Side-chain swaps in a minibinder against an HK97 gp10 family phage protein

The starting design was a 63-residue minibinder that laid its first strand alongside a strand of the target, an HK97 gp10 family phage protein. All structures and changes in binding described here were predicted by computation, and none was measured.

Target sequence: MKIDLEGAVNEIVEEITYQAKSRAFRAANELRNSALTVLRGERSGKVYKKPGTYGSRMTKQTKSLLKDYGHKLRGGQLYRASAPGEPPANRSGNLRLSWRPQSASERIGKTVTIKPAITTEVKYAPYLEEGTDRMAPRPFEDPIIEKAMPRISQIFKEPY

Starting design: MKLIIDINLDFMDEVKRKLYKRIKKLRKKTDPDEYEELLKEFYKRFKPRGKKPRVKFRWSSTQ

This is the structural model for those sequences.
Amino acid sequence: MKIDLEGAVNEIVEEITYQAKSRAFRAANELRNSALTVLRGERSGKVYKKPGTYGSRMTKQTKSLLKDYGHKLRGGQLYRASAPGEPPANRSGNLRLSWRPQSASERIGKTVTIKPAITTEVKYAPYLEEGTDRMAPRPFEDPIIEKAMPRISQIFKEPY
Amino acid sequence: MKLIIDINLDFMDEVKRKLYKRIKKLRKKTDPDEYEELLKEFYKRFKPRGKKPRVKFRWSSTQ
């Protein structure tokens, strides 16, 4: 009885490749989770009122007095803006919640290239990353990758 | 905008290990001379190679 070593190798490679593709999906989700966390995190810049928000911490009596004197009764939530070099602050969640996972793979012999990814269609994202003439950069790409990498590395160290 | 991690996986050591397990399971079912020939063929094809990282990570972005 002769064993087909090439056939056995091919079966084993296909099994491993299938498992690696499953891990790619998990890694893409870890990237998305990292984006959610990084873009929610604390910032160290100047504190502002959120646009269009209204706080109700004032008493009814205090609100009435401010109205009588023509004051704008906008007790808003506060947010801390990002400092230059920090990721953008979370205001509405528009960028933070926009990321979607993707993955691709290519096998070449016993080597597999796997490309877990996340995408956003928010058009202003590159301007936040790189800055503009009127805004210092708020880079978020490195922090997202750096936060995701320990978990992603662990996923790919699991036995096949 | 897209953030991509390129992960390069080298499965040679995993393939060798899994194949060796299959071969060991055949010891009791295979004529001793045929089994020895199978082991010779296995070691001939899967000689030790230089140390290579099993997993490499790189990342990039596109706009």

Binder residues Met1, Leu3, Ile5, Ile7 and Leu9 formed a ladder of backbone hydrogen bonds running from target Thr120 to Val112, with their side chains against a largely hydrophobic surface. The binder's second strand lay along the helical stretch from target Glu141 to Phe156, and its two helices met the target's N-terminal region. Each step applied several swaps to the incumbent, the best design so far. Swapped residues always belong to the binder.

Step 1 changed Lys2 to Tyr, Phe57 to Trp and Ser61 to Asn, and predicted binding was reduced. The first-strand swap cost a hydrogen bond to target Gln102. On the second strand, Asn61 lost the hydrogen bond to target Glu141, while Trp57 kept target Ser153 but left Met149 and Phe156. Either the polar or the hydrophobic losses could have been responsible.

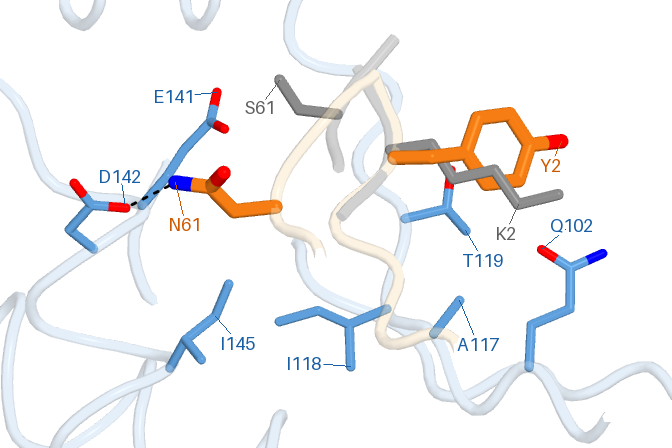
Lys2 to Tyr and Ser61 to Asn near target Gln102, Thr119 and Glu141, with old side chains gray, new ones orange and target residues blue. These views use one predicted model apiece and draw its polar contacts as dashes; the description keeps to bonds found in a majority of the models.

Step 2, Leu3 to Ser, Phe11 to Trp and Leu19 to Tyr, was predicted to be severely damaging. Leu3 had nestled among target Trp99, Ile118, Glu141 and Ile144, while Phe11 and Leu19, in the first helix, had met target Ile16 and Ile12 respectively. The variant could not be placed reliably, so a poor match between small, polar serine and its mostly nonpolar site was only one possible cause.

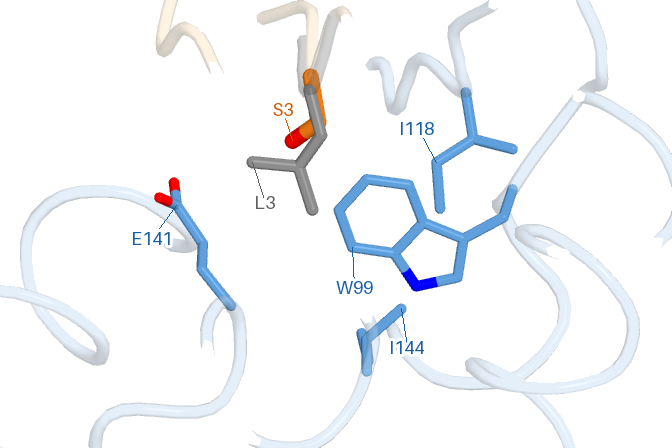
Leu3 to Ser, with target Trp99, Ile118, Glu141 and Ile144.

In step 3, Leu3 to Met and Phe57 to Asn reduced predicted binding. The binder's first strand slipped by two residues: Met3 took over Met1's pairing with target Thr120, and binder Ile5 moved into Leu3's former site. Asn57 made no lasting contact where phenylalanine had covered target Met149 and Phe156. The slip suggested that leucine's size and shape helped hold the strand in register.

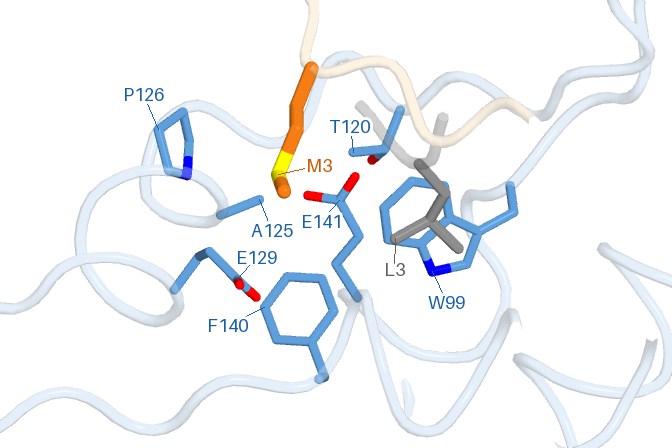
Leu3 to Met near target Thr120, Pro126 and Phe140, with the old binder laid onto the new pose.

Step 4 made two second-helix swaps, Glu34 to Phe and Arg45 to Lys, which were predicted to be tolerated. Phe34 traded a hydrogen bond to the backbone of target Met1 for nonpolar contact with target Met1 and Ile3. Lys45, still positive, preserved the salt bridge to target Glu6. With no clear gain, the starting design remained the incumbent.

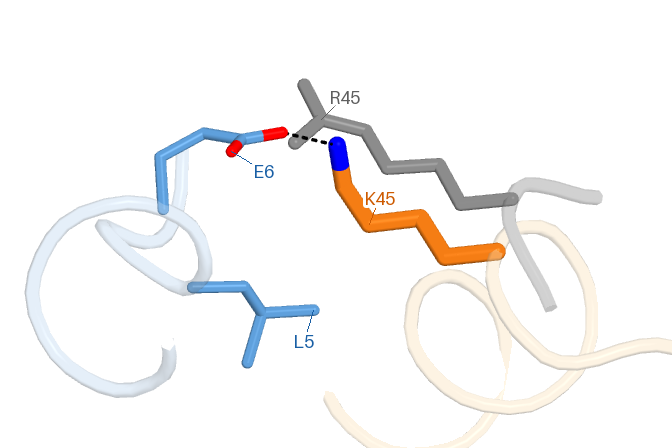
Arg45 to Lys beside target Leu5 and Glu6.

With Phe11 to Met, Leu38 to Val and Val55 to Leu in step 5, predicted binding was reduced. Met11 gained target Val13 but lost Tyr160, and the shorter Val38 no longer reached target Leu5. On the second strand, Leu55 added target Ile152 and Ser153, yet the first strand lost side-chain contacts with target Ile114, Ile144 and Ile145 while gaining others. The extra bulk may have unsettled neighboring packing.

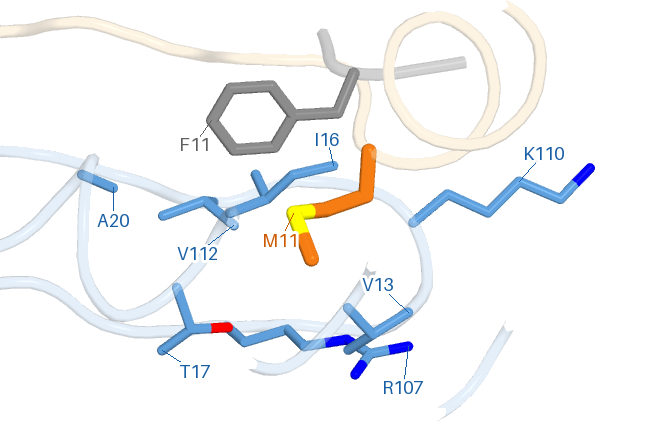
Phe11 to Met among target Val13, Ile16, Lys110 and Val112.

Arg22 to Leu and Phe57 to Ile, in step 6, left predicted binding about unchanged. Leu22, in the first helix, gave up the salt bridge to target Glu11, and Ile57 kept target Met149 and Ser153 but not Phe156. New hydrogen bonds from binder Arg54 to the backbone of target Phe156 and Lys157 may have offset these losses. Neither swap was carried forward.

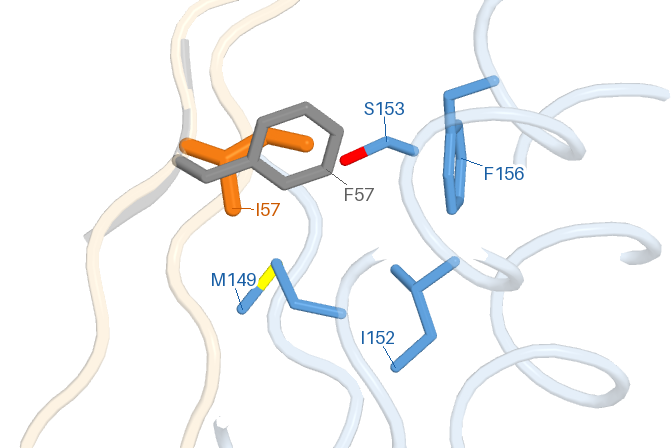
Phe57 to Ile beside target Met149, Ile152, Ser153 and Phe156.

Step 7 changed Leu38 to Met, Glu41 to Asp and Arg45 to His, a set predicted to be tolerated. Met38 held on to target Ile3 but not Leu5, which the shorter Asp41 only grazed. His45 rested against target Leu5 in place of the salt bridge to target Glu6. The second helix thus appeared able to exchange contacts at little cost, and the incumbent stayed as it was.

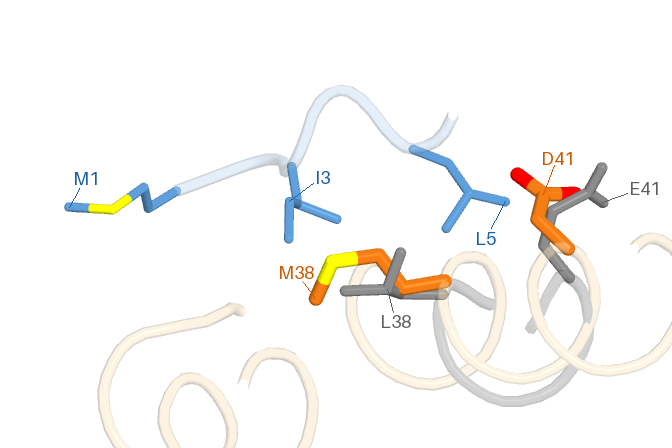
Leu38 to Met and Glu41 to Asp near target Met1, Ile3 and Leu5.

Step 8 combined Leu3 to Lys, Leu38 to Phe and Val55 to Ser, and predicted binding was greatly reduced. No dependable structure of the complex emerged. Judging from the old contacts, lysine would have brought a charge between target Trp99 and Ile118, phenylalanine would have added bulk beside target Ile3 and Leu5, and serine would have removed a nonpolar partner of target Phe156.

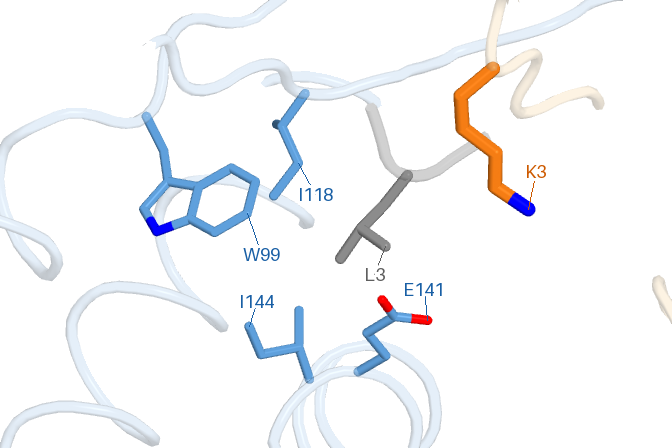
Leu3 to Lys near target Trp99, Ile118 and Ile144, with the variant laid onto the earlier design's pose.

Step 9, Asp6 to Glu and Gln63 to Arg, was predicted to be advantageous. At the binder's C-terminus, glutamine had offered a hydrogen bond to target Glu130. Arginine kept the contact with target Pro126 and formed salt bridges with target Glu129, Glu130 and Glu141. On the first strand, Glu6 lay against target Thr113 and Lys115 but lost aspartate's salt bridge to the latter. A positive charge facing the acidic cluster was the likelier source of the gain, although the swaps were not tested separately. Both entered the new incumbent.

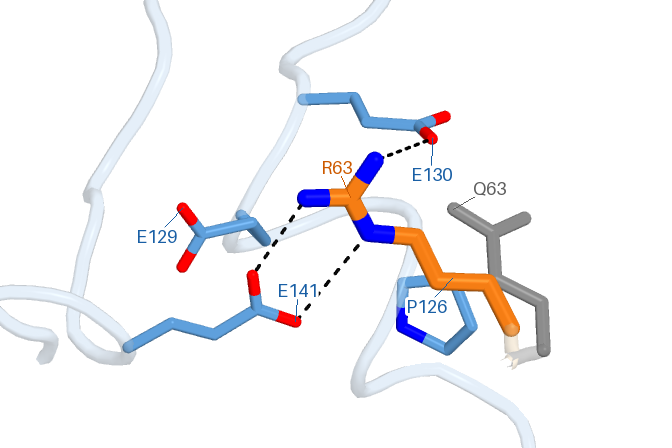
Gln63 to Arg with target Pro126, Glu129, Glu130 and Glu141.

In step 10, Leu3 to Thr, Leu9 to Phe and Arg22 to Tyr sharply reduced predicted binding. The first strand again slid by two residues, so that Thr3 paired with target Thr120 and Phe9 with target Ile114. Phe9 found hydrophobic partners in target Pro116, Met149 and Ile152, but these apparently did not make up for the displacement. Tyr22 also forfeited the salt bridge to target Glu11.

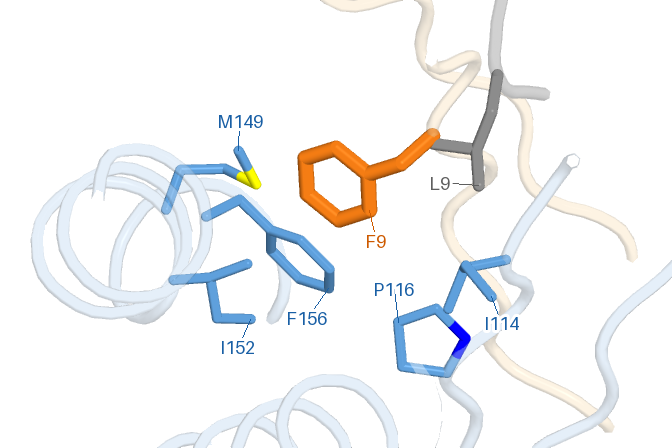
Leu9 to Phe near target Ile114, Pro116, Met149, Ile152 and Phe156, with the old binder laid onto the new pose.

Ile7 to Met, Leu19 to Gly and Phe57 to Tyr made up step 11 and were predicted to be damaging. Met7 kept its backbone pairing, but its side chain exchanged target Ile114 for Ile152. Gly19 lost most of leucine's contact with target Leu5 and Ile12, and Tyr57 retained only target Met149. Glycine may also have loosened the first helix, though no single swap could be blamed.

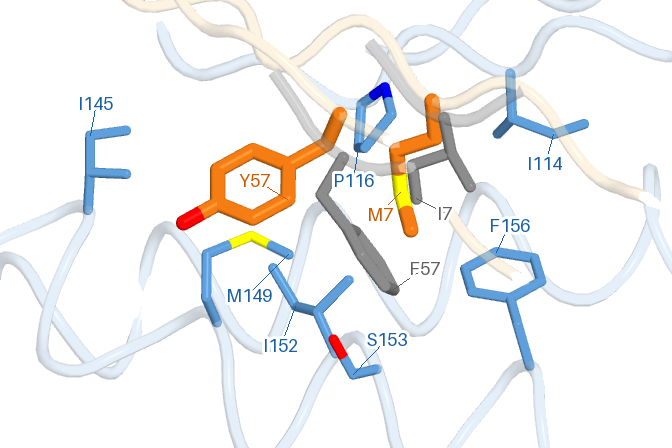
Ile7 to Met and Phe57 to Tyr near target Ile114, Pro116, Met149 and Phe156.

After Ile4 to Met, Phe42 to Leu and Arg54 to Tyr in step 12, predicted binding was reduced. The contacts explained little. Met4 met target Lys115 and Ala117 just as isoleucine had, and the other two positions had only brushed the target. A hydrogen bond from binder Met1 to target Thr119 disappeared, and removing a strand-favoring, beta-branched residue may have contributed.

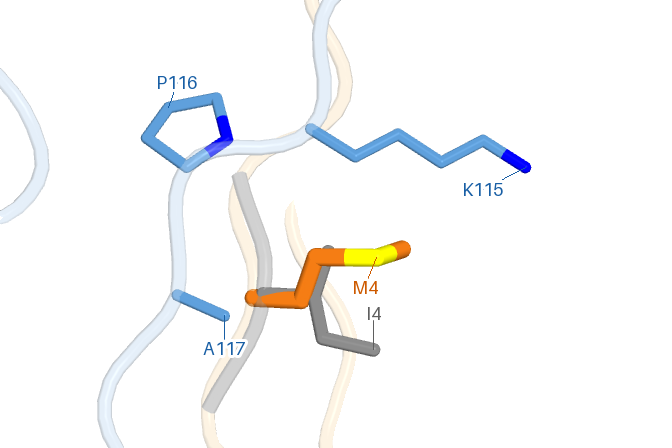
Ile4 to Met beside target Lys115, Pro116 and Ala117.

Step 13 changed Pro32 to Glu, Leu38 to Ala and Arg45 to Glu, and was predicted to be damaging. Position 32 was away from the interface before and after. Ala38 no longer reached target Met1 and Ile3, and the charge reversal at position 45 removed the salt bridge to target Glu6. Since losing that bridge had been tolerated in step 7, repulsion or the accompanying loss of packing probably mattered more than the bridge alone.

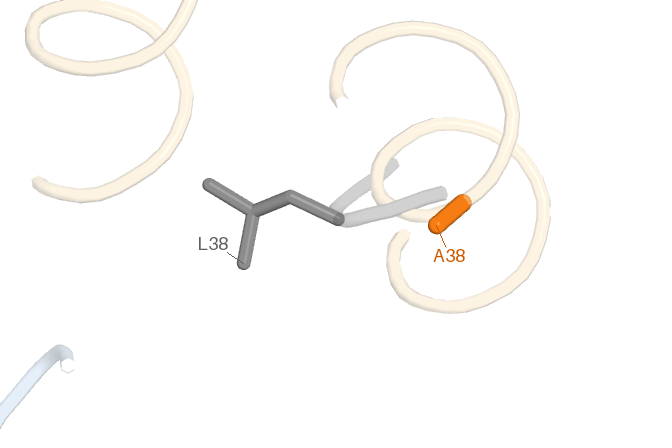
Leu38 to Ala, with the old binder laid onto the new pose and no target residue near enough to be drawn.

With Leu3 to Ala, Phe11 to Ser and Leu26 to Val in step 14, predicted binding was greatly reduced. All three swaps shrank hydrophobic side chains, which had rested on target Ile118 and Ile144, on target Ile16 and Val112, and on target Ile3, respectively. The binder's position became uncertain, so underfilled sites were a plausible but unconfirmed explanation.

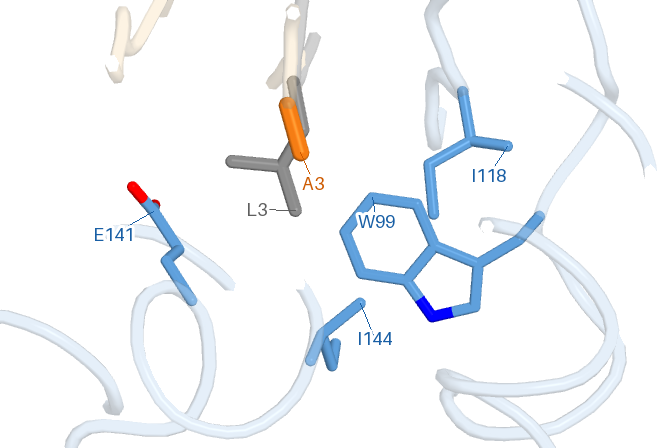
Leu3 to Ala, with target Trp99, Ile118, Glu141 and Ile144.

In step 15, Ile5 to Leu, Met12 to Glu and Leu19 to Ala improved predicted binding. Binder Leu5 kept the backbone bond to target Pro116, while its side chain moved from target Leu31 and Ile145 to Met149 and Ile152. Binder Leu3 picked up target Ile145. In the first helix, Glu12 let go of target Lys110 and Ala19 only skimmed target Ile12, although binder Val15 gained target Val13. A better fit along the strand was one reading, and a small resettling of the helix another. All three swaps were carried forward.

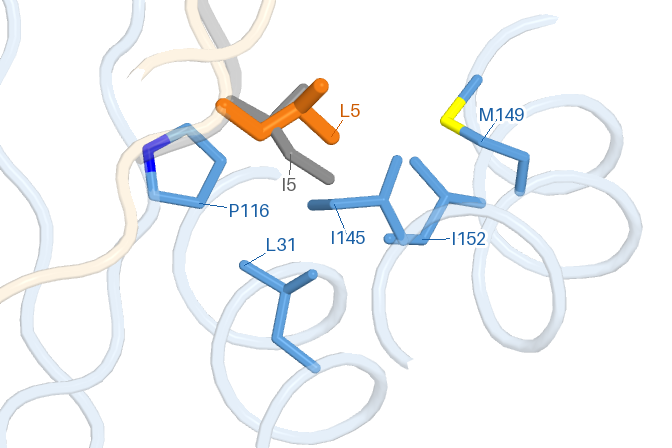
Ile5 to Leu among target Leu31, Pro116, Ile145, Met149 and Ile152.

Step 16, Ile7 to Leu, Leu9 to Gly and Arg63 to His, was predicted to be highly damaging. The backbone bonds at positions 7 and 9 survived, but Gly9 had no side chain to cover target Ile114 and Phe156, and Leu7 traded target Pro116 for Ile114. His63 made a hydrogen bond to target Glu130 in place of arginine's salt bridges. Strand pairing alone seemed unable to make up for the lost packing and charge.

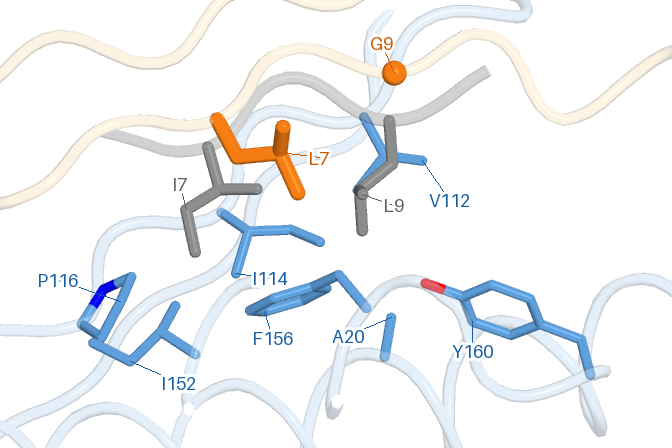
Ile7 to Leu and Leu9 to Gly near target Val112, Ile114, Pro116 and Phe156.

Step 17 changed Ile7 to Gln, Leu9 to Val and Arg63 to Asn, and predicted binding was reduced. Gln7 placed a polar group in a hydrophobic site, though it found a hydrogen bond to the backbone of target Phe156. Val9 shifted to target Val112 and Tyr160, and Asn63 kept only target Pro126. The loss was milder than in step 16, perhaps because position 9 still had a nonpolar side chain.

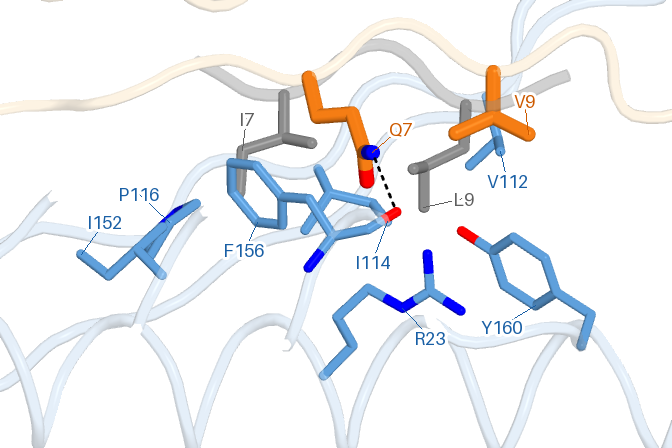
Ile7 to Gln and Leu9 to Val near target Val112, Ile114, Phe156 and Tyr160.

Phe11 to Ile, Thr30 to Val and Phe57 to Tyr, in step 18, were predicted to be advantageous. Ile11 kept target Ile16 and Val112, gave up Ala20 and Tyr160, and formed a backbone hydrogen bond with target Lys110, which binder Glu12 now also touched. Val30 stayed at the fringe of the interface, and Tyr57 met only target Met149, as in step 11. The smaller residue at position 11 may have let the helix sit closer to the target loop, but its effect was not isolated. All three swaps were kept.

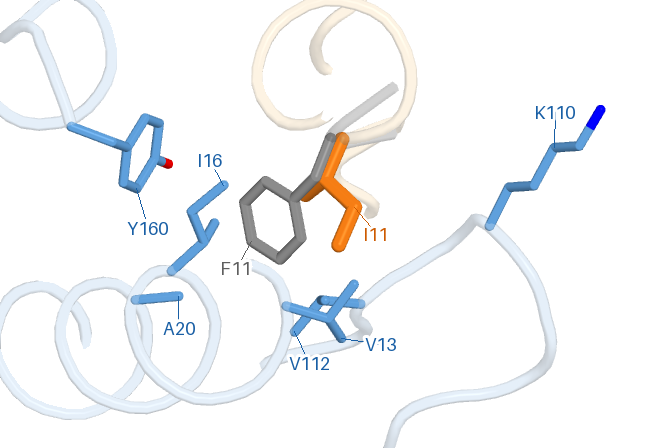
Phe11 to Ile among target Ile16, Ala20, Lys110, Val112 and Tyr160.

The incumbent after step 18 was the best design overall, with a confidently modelled interface and predicted binding greatly improved over the start. It carried Ile5 to Leu, Asp6 to Glu, Phe11 to Ile, Met12 to Glu, Leu19 to Ala, Thr30 to Val, Phe57 to Tyr and Gln63 to Arg.

Final design: MKLILEINLDIEDEVKRKAYKRIKKLRKKVDPDEYEELLKEFYKRFKPRGKKPRVKYRWSSTR

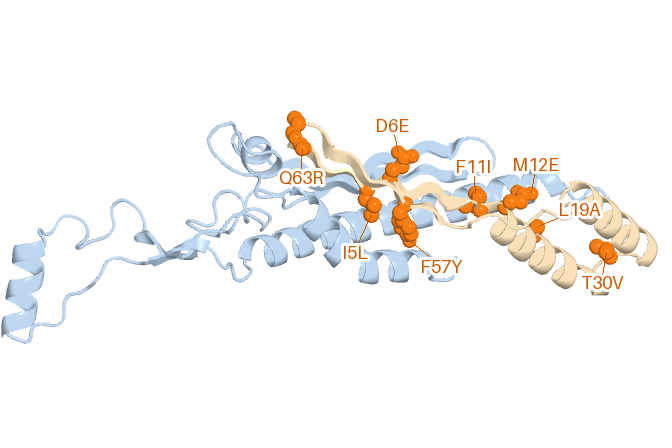
The whole final complex, with the target pale blue, the binder pale orange and side chains that differ from the start as orange spheres.

For this target, the predictions favored a binder strand paired in register from target Thr120 to Val112, with medium-sized aliphatic side chains at binder positions 3, 5, 7 and 9. Leucine, leucine, isoleucine and leucine were the best combination tried. Leu3 appeared especially important, since every variant lacking it either slipped or could not be placed, although each carried other swaps too. The predictions also favored a compact hydrophobic residue at position 11 against target Ile16 and Val112, a side chain at position 57 able to cover target Met149, and arginine at position 63 facing the glutamates around target Glu130.

The helical contacts at binder positions 19, 22, 34, 38, 41 and 45 were more forgiving. The predictions argued against small, polar or charged residues on the strand's hydrophobic face, glycine in the first strand or helix, and stripping the second helix of packing while setting a negative charge beside target Glu6.